# Substitutions in a nanobody against a Streptomyces HPt domain-containing protein

The target was an HPt domain-containing protein from Streptomyces, possibly a single domain of it.

Target sequence: MPTTPVLNPQVVQELVDSLEAPFVIELVNTFLEDSPQLVDQIHQGIQDNETEQVHRAAHTLKSLSKTFGLEQLGPLCQELEKLSAHGELSEGTTSAAKDTETAYRHARQAMADLRQELAPVTAHSSRPRES

Starting nanobody, numbered sequentially like the target: QVQLVESGGGLVQAEGSLRLSCLVSGDLGGLYIMGWYRQAPGKQREFVARIGPRGLTEYADSVRGRFTISKDNSKKTLYLQMGSLQPEDTAVYYCRLYGNSGYWGQGTQVTVSS

Here is the predicted structure of the unmutated complex.
Amino acid sequence: MPTTPVLNPQVVQELVDSLEAPFVIELVNTFLEDSPQLVDQIHQGIQDNETEQVHRAAHTLKSLSKTFGLEQLGPLCQELEKLSAHGELSEGTTSAAKDTETAYRHARQAMADLRQELAPVTAHSSRPRES
Amino acid sequence: QVQLVESGGGLVQAEGSLRLSCLVSGDLGGLYIMGWYRQAPGKQREFVARIGPRGLTEYADSVRGRFTISKDNSKKTLYLQMGSLQPEDTAVYYCRLYGNSGYWGQGTQVTVSS
Repeated sequence: MPTTPVLNPQVVQELVDSLEAPFVIELVNTFLEDSPQLVDQIHQGIQDNETEQVHRAAHTLKSLSKTFGLEQLGPLCQELEKLSAHGELSEGTTSAAKDTETAYRHARQAMADLRQELAPVTAHSSRPRES
Repeated sequence: QVQLVESGGGLVQAEGSLRLSCLVSGDLGGLYIMGWYRQAPGKQREFVARIGPRGLTEYADSVRGRFTISKDNSKKTLYLQMGSLQPEDTAVYYCRLYGNSGYWGQGTQVTVSS
């Protein structure tokens, strides 16, 4: 079974151990807010034959993936970065971008789930009595 | 490739102040929780302060109230304002960008004399 996780739980545990939940949540929120632009830039760059734009967006998304241990998305971004490093974009590049988008959707869901797991379970439902 | 370059270290008398800077250069493609660590001779590297992308801060108890971490996102620069310095603050101070692989600067020496 290709059992590469969407999100590596060891990497996540190391983040939580070093940063604690509030900072990990800030990281997740920043990923969720900033990453859609990168996917958009990849798609637009392929449509417009903008090889350098695809390369830069793939490189950035790869770096974000490594931060969290997004082990399905990361290697696909690396492949896309490699395919867009030289020359013109090909049908292979378009296929790699589709695979990347699919992995990206799974990554978004895993990150949203992580945020929910790290949030205080009863923060507002068990609110401390005021004063 | 991301590179972190610290500056602002030096020799200062007890009760003095220093401001450390950490410039992030290169293509910053990852998330940026940034922080400061320090390592005194013969000791393990220890946490000093960190700041999140939206300004959440945390300080080691030993520096709380004396040190202030801040950042300037437009300049990609992290700061550590150190006040009321004591000889036990003597260490190499390292800038860190948090992440799976993490990035560290080369360090800058702070020496506090009595």

All structures and binding effects were computed with a model, and none was measured.

Round 1. As far as predicted binding went, G30R in CDR1 was neutral. The binder's Gly30 had only grazed target Ser63, Leu64 and Thr67, and the arginine grazed target Thr60 instead. Binder Leu31 gained packing on target Thr67, but the long new side chain found no firm partner. The starting design remained the template, the best design so far and the basis for the next round.

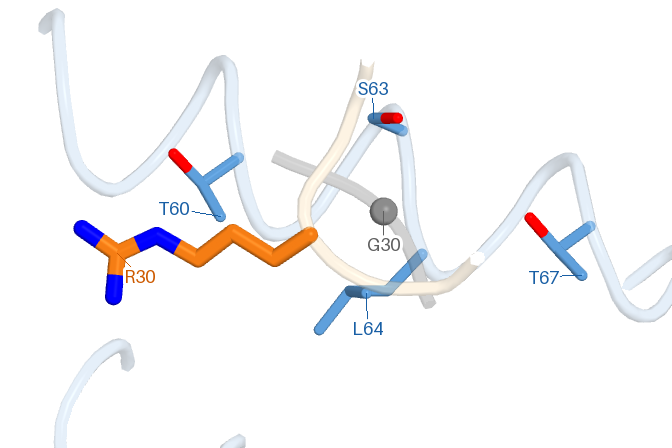
G30R near target Thr60, Ser63, Leu64 and Thr67, with the old residue in gray, the new one in orange and the target's residues in blue. These views use one predicted model apiece and draw its polar contacts as dashes; the text follows the consensus of the predictions, so the two can differ.

Round 2. L31Y in CDR1 with G52R in CDR2 made predicted binding weaker. In the template, Leu31 rested against target Leu64, while Gly52 lightly touched target Phe23 and Glu26. The variant could not be placed reliably, so its contacts offered no explanation. Either larger side chain might have crowded the interface, and both were dropped.

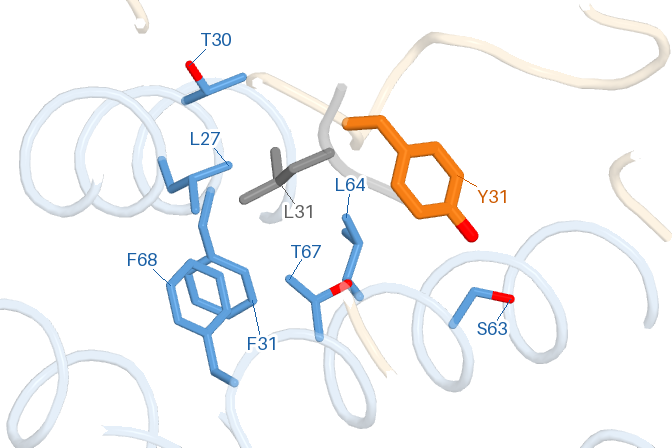
L31Y, with the variant laid onto the template's pose, among target residues including Leu27, Phe31, Leu64 and Phe68.

Round 3. The CDR2 pair P53S and T57N had no clear consequence for modelled complex formation. Binder Pro53 had packed against target Glu26, whereas serine hydrogen-bonded to Glu26 through its backbone and also bonded to target Thr30, as did binder Arg54. Binder position 57 stayed marginal to target Phe23. Exchanging packing for hydrogen bonds appeared to be an even trade, and the template stood.

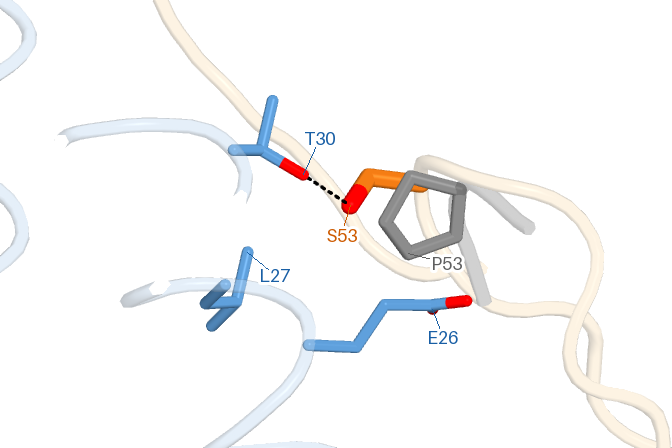
P53S beside target Glu26, Leu27 and Thr30.

Round 4. For predicted binding to the target, I33W in CDR1 was neutral. Binder Ile33 lay on a hydrophobic patch formed by target Leu19, Phe23 and Leu27. Tryptophan kept those contacts, reached target Glu26 and hydrogen-bonded to the backbone of Phe23. The site could therefore accommodate a large ring, but the extra contacts brought no evident advantage, and isoleucine stayed.

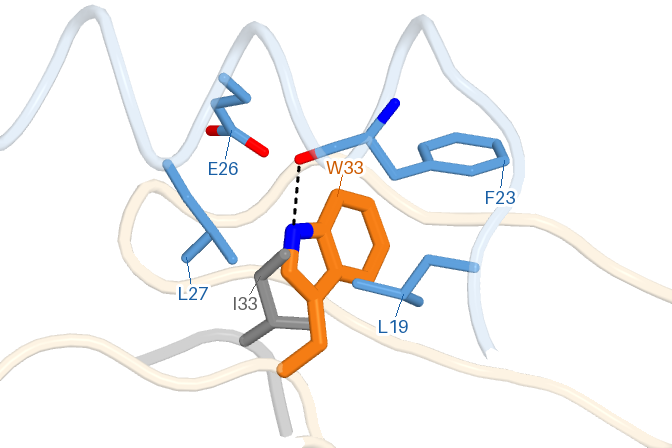
I33W with target Leu19, Phe23, Glu26 and Leu27.

Round 5. D27Y in CDR1 with G52S in CDR2 left computed binding about the same. Tyrosine packed against target His59, which the aspartate had only brushed. Serine turned glycine's faint contacts into packing on target Phe23 and a hydrogen bond to target Glu26. The cost of stripping water from polar groups may have offset these closer contacts, and neither substitution was kept.

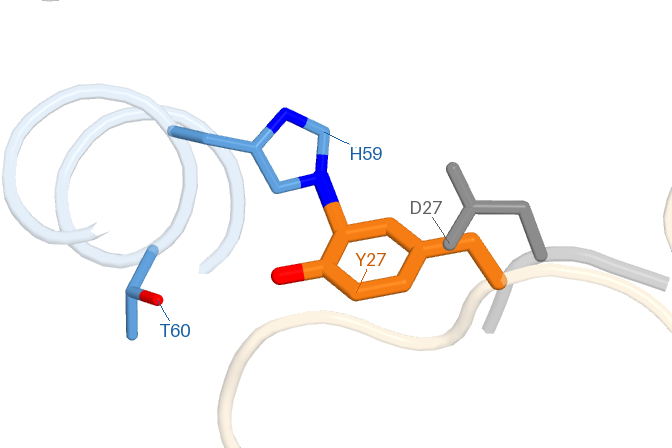
D27Y near target His59 and Thr60, with the old binder laid onto the new pose.

Round 6. The consequence of G52N alone was a predicted loss in complex formation. Binder Gly52 had sat just within reach of target Phe23 and Glu26, and with asparagine there was no dependable pose. Since serine had been tolerated in round 5, the larger amide may have suited this space or the loop's shape less well. The template kept its glycine.

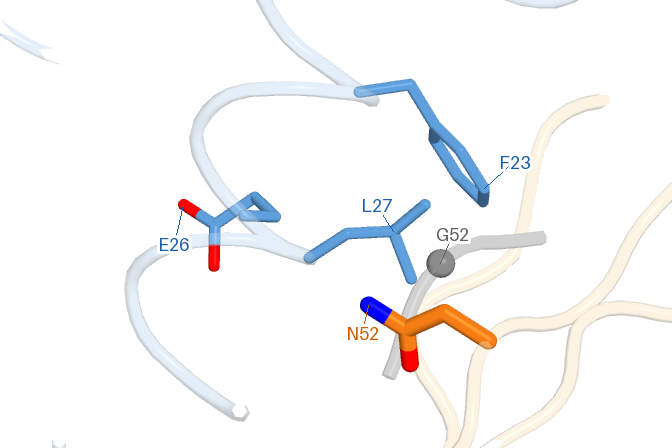
G52N with target Phe23, Glu26 and Leu27.

Round 7. Where predicted binding was concerned, I33V was beneficial. Valine covered the same target residues as isoleucine: Leu19, Phe23 and Leu27. Both side chains are hydrophobic and branch close to the backbone, but valine is one carbon smaller. The unchanged partners did not explain the gain, and tryptophan's neutral result argued against a simple rule of size. A subtle improvement in fit was plausible, and I33V entered the template.

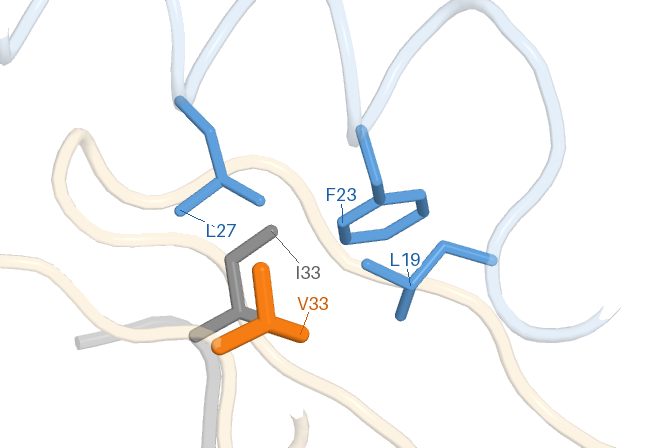
I33V against target Leu19, Phe23 and Leu27.

Round 8. G29N in CDR1 made predicted binding stronger. Glycine had scarcely reached target Ser63. Asparagine hydrogen-bonded to the backbone and side chain of Ser63 and to target Thr67, while packing against Ser63 and its neighbor Leu64. An amide can both donate and accept hydrogen bonds, which probably suited the hydroxyl groups along this target helix. G29N joined I33V in the template.

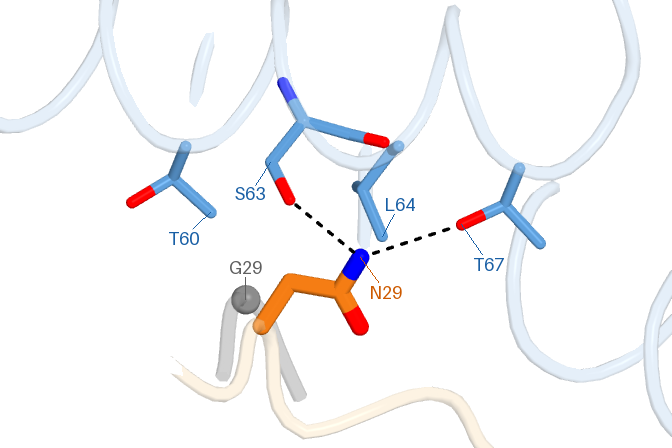
G29N beside target Thr60, Ser63, Leu64 and Thr67.

Round 9. For R50Y with L56Y, both in CDR2, the result was a large loss in modelled complex formation. Binder Arg50 had hydrogen-bonded to the backbone of target Ser18, packed on target Phe23 and formed a salt bridge with target Glu130. Binder Leu56 had lain against target Pro22 and Phe23, its backbone bonded to target Glu26. The variant gave no trustworthy pose. Tyrosine could not have replaced arginine's charge, but the effects of the two substitutions were not separated, and both were discarded.

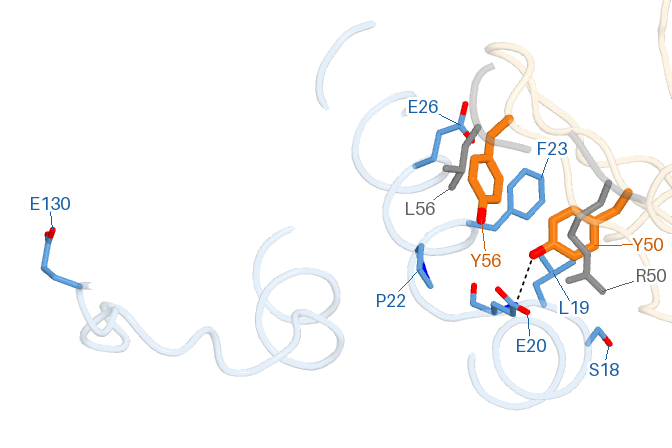
R50Y and L56Y with target residues including Ser18, Pro22, Phe23, Glu26 and Glu130.

Round 10. In terms of expected binding, L28I in CDR1 with Y98V in CDR3 was neutral. Binder position 28 made no consistent target contact with either side chain. Binder Tyr98 had packed on target Ser18 and Leu19, and valine retained only Leu19, while binder Arg54 gained packing on target Thr30. A modest hydrophobic contact with Leu19 seemed sufficient. The template was unchanged.

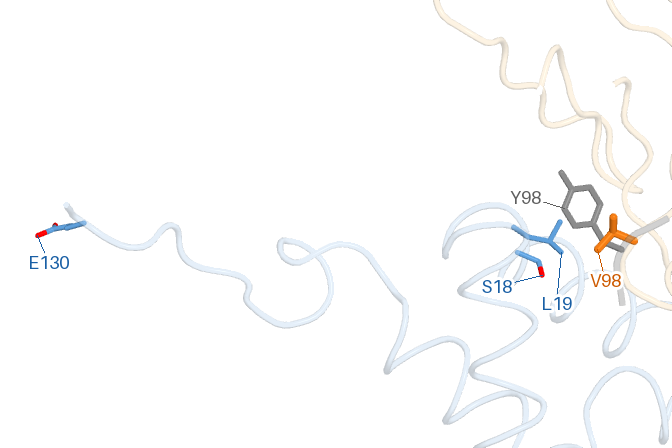
Y98V near target Ser18, Leu19 and Glu130.

Round 11. G30S made predicted binding no different. Binder Gly30 had no lasting target contact in this template, and serine merely skimmed target Asp34 and Leu64. Binder Arg54 again picked up packing on target Thr30. Together with round 1, this suggested that a side chain here had little to engage, and glycine was retained.

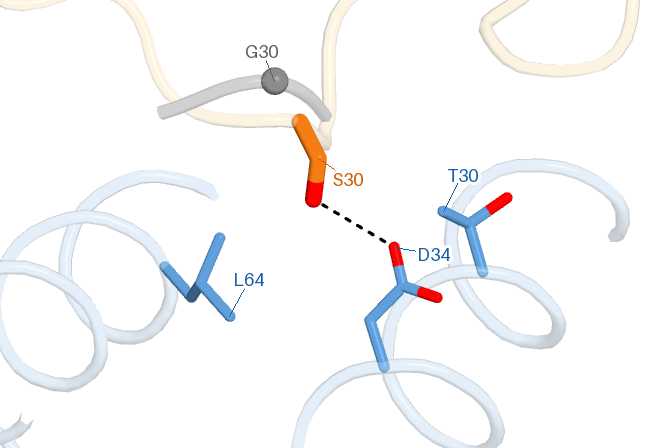
G30S near target Thr30, Asp34 and Leu64.

Round 12. The reversal V33I brought a loss in computed complex formation. Both residues again packed on target Leu19, Phe23 and Leu27, but differences appeared elsewhere. Binder Arg50 gained target Leu19, while binder Leu31 lost target Leu27 and Phe68. Valine may thus have helped by letting nearby Leu31 settle against the target. The result agreed with round 7, and Val33 stayed.

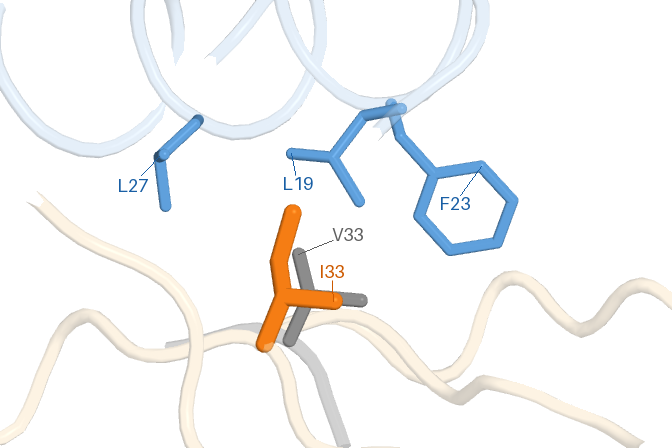
V33I against target Leu19, Phe23 and Leu27.

Round 13. As far as modelled binding went, P53H was strongly detrimental. Binder Pro53 had packed on target Glu26, Leu27 and Thr30, whereas histidine packed only on Thr30 and made a backbone hydrogen bond to Glu26. In the neighboring loop, binder Asn29 lost its hydrogen bonds to target Thr67 and the Ser63 backbone, along with its packing on target Leu64. Serine had been tolerated in an earlier template, so histidine's bulk seemed a likelier cause than the removal of proline. P53H was not kept.

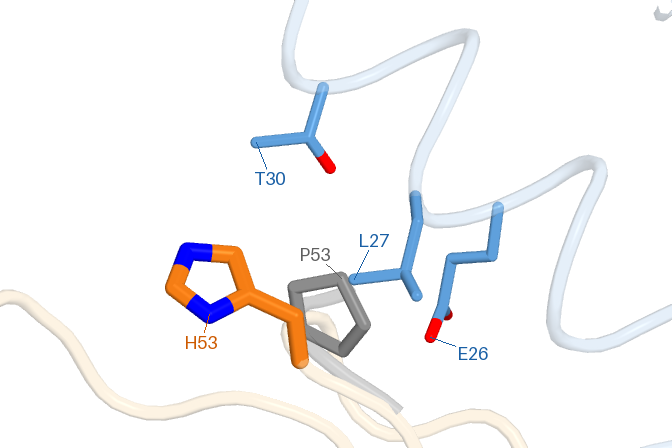
P53H beside target Glu26, Leu27 and Thr30.

Round 14. V33M with Y98W made predicted binding much weaker. Methionine retained valine's contacts with target Leu19, Phe23 and Leu27. Tryptophan stayed on target Leu19 and replaced tyrosine's packing on target Ser18 with a hydrogen bond. Farther away, however, binder Asn29 lost its bond to the backbone of target Ser63, and binder Leu31 lost target Phe31. One or both larger residues may have shifted CDR1, and the template stood.

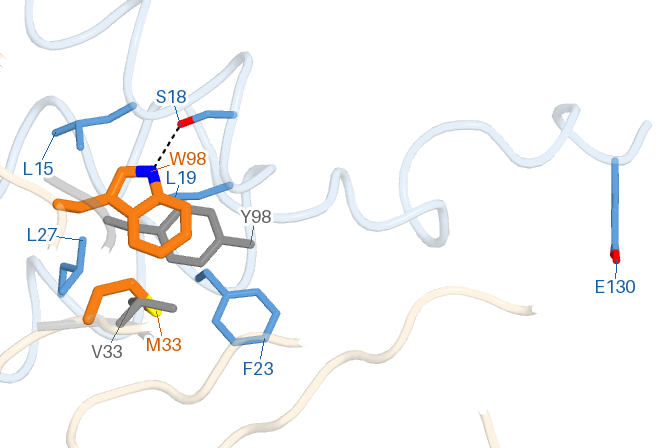
V33M and Y98W with target residues including Ser18, Leu19, Phe23 and Leu27.

Round 15. Y32T in CDR1 with E58D in CDR2 produced a predicted gain in complex formation. Threonine, like tyrosine, only brushed target Leu27. Aspartate kept glutamate's packing on target Phe23, although its negative charge lay near that of target Glu20. These local contacts did not explain the gain. Binder Leu31 added packing on target Thr67, hinting at an indirect adjustment that could not be assigned to either substitution. Both entered the template.

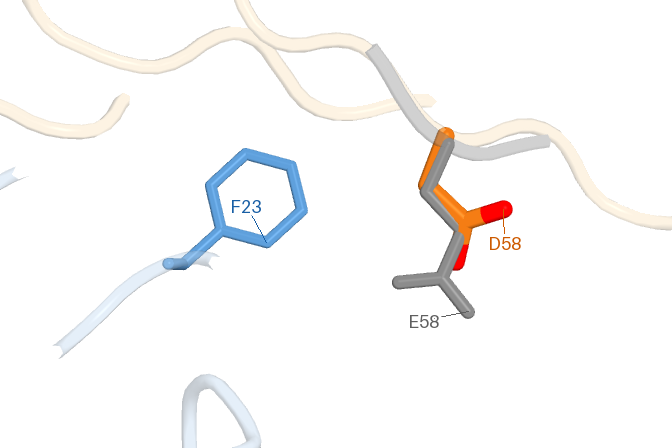
E58D beside target Phe23.

Round 16. For computed binding to the target, Y98V on its own was neutral. Tyrosine and valine each packed against target Leu19. This supported the inference from round 10 that the aromatic ring and its hydroxyl were dispensable at this CDR3 position. With nothing gained, the template kept Tyr98.

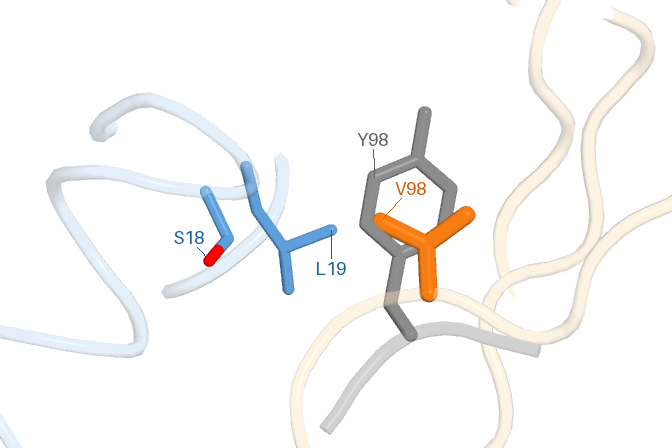
Y98V near target Ser18 and Leu19.

Round 17. V33M with P53G made expected binding far weaker. The template's Val33 had covered target Leu19, Phe23 and Leu27, and its Pro53 had covered target Glu26, Leu27 and Thr30. No reliable arrangement emerged for the variant. Glycine would have removed proline's packing surface and loosened the loop, but methionine had also featured in the loss of round 14. Either could have been responsible, and neither was carried forward.

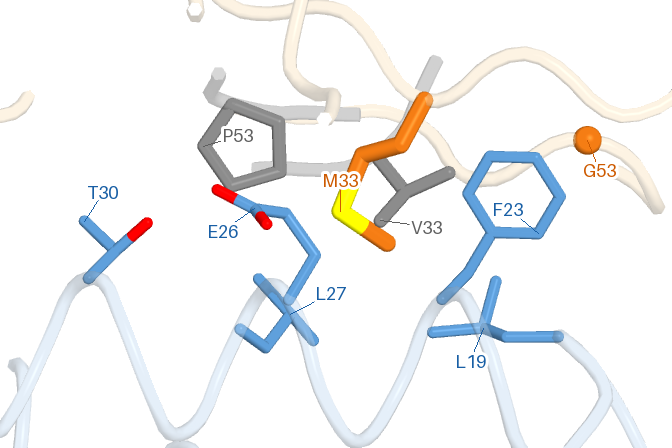
V33M and P53G with target Leu19, Phe23, Glu26, Leu27 and Thr30.

Round 18. The CDR2 pair I51Q and G52A led to a large loss in predicted complex formation. Glutamine, like isoleucine, hardly met target Phe23, while alanine packed on target Phe23 and Glu26, which glycine had only grazed. Binder Arg54 gained target Thr30, but binder Pro53 lost target Glu26 and Thr30, and binder Leu31 lost target Thr67. Because serine had been tolerated at binder position 52, alanine's size alone was a poor explanation. The isoleucine usually points into a nanobody's core, so a polar replacement may have disturbed the loop. The pair was dropped.

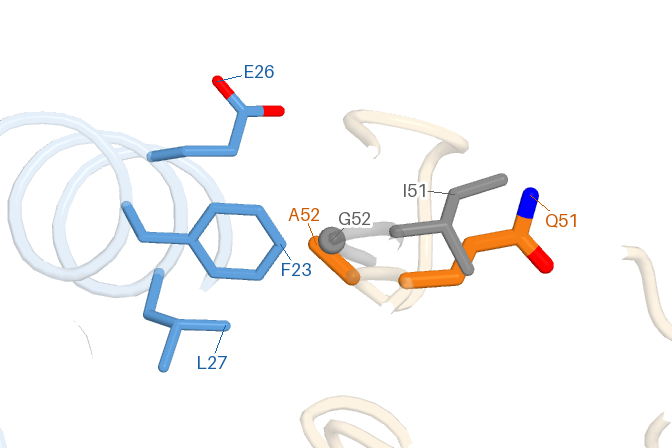
G52A and I51Q near target Phe23, Glu26 and Leu27.

The best design overall was the template from round 15, carrying G29N, Y32T, I33V and E58D. It was predicted to bind far better than the starting nanobody, with moderate confidence in its modelled interface.

Final sequence: QVQLVESGGGLVQAEGSLRLSCLVSGDLNGLTVMGWYRQAPGKQREFVARIGPRGLTDYADSVRGRFTISKDNSKKTLYLQMGSLQPEDTAVYYCRLYGNSGYWGQGTQVTVSS

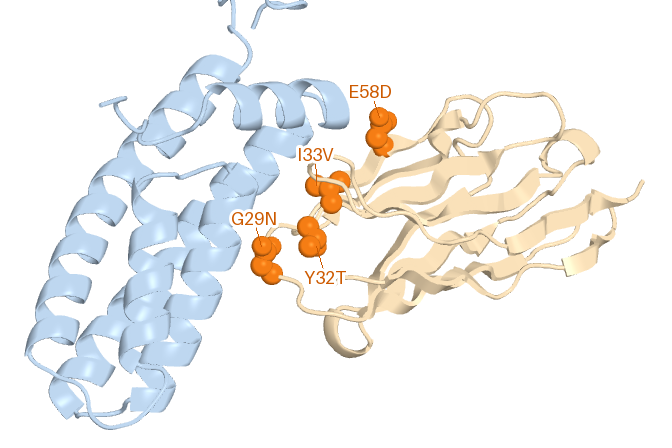
The whole final complex, with the target in pale blue, the binder in pale orange and the side chains that differ from the start as orange spheres.

Against this target, the predictions favored a binder that covered the hydrophobic faces of the helices with CDR1 and CDR2. In CDR1, that meant a hydrogen-bonding asparagine at position 29 for target Ser63 and Thr67, a leucine at 31 among target Leu27, Phe31, Leu64 and Phe68, and a hydrophobic valine at 33 over target Leu19, Phe23 and Leu27. Binder Thr32 and Asp58 were favored as a pair.

In CDR2, the favored design kept Arg50 on target Phe23, glycine at 52 and the compact Pro53 against target Glu26, Leu27 and Thr30. Its positively charged Arg54 formed salt bridges with target Glu33 and Asp34, its Leu56 covered target Pro22 and Phe23, and its backbone from 54 to 56 hydrogen-bonded to target Glu26. In CDR3, either tyrosine or valine at 98 served to contact target Leu19.

The predictions argued against asparagine at binder position 52, histidine at 53 and a return to isoleucine at 33. They also disfavored L31Y with G52R, R50Y with L56Y, I51Q with G52A and both pairs containing V33M, without isolating a cause. Added contacts at a substituted site were often not enough, and the favored designs were those that also kept binder Asn29, Leu31 and Pro53 seated on the target.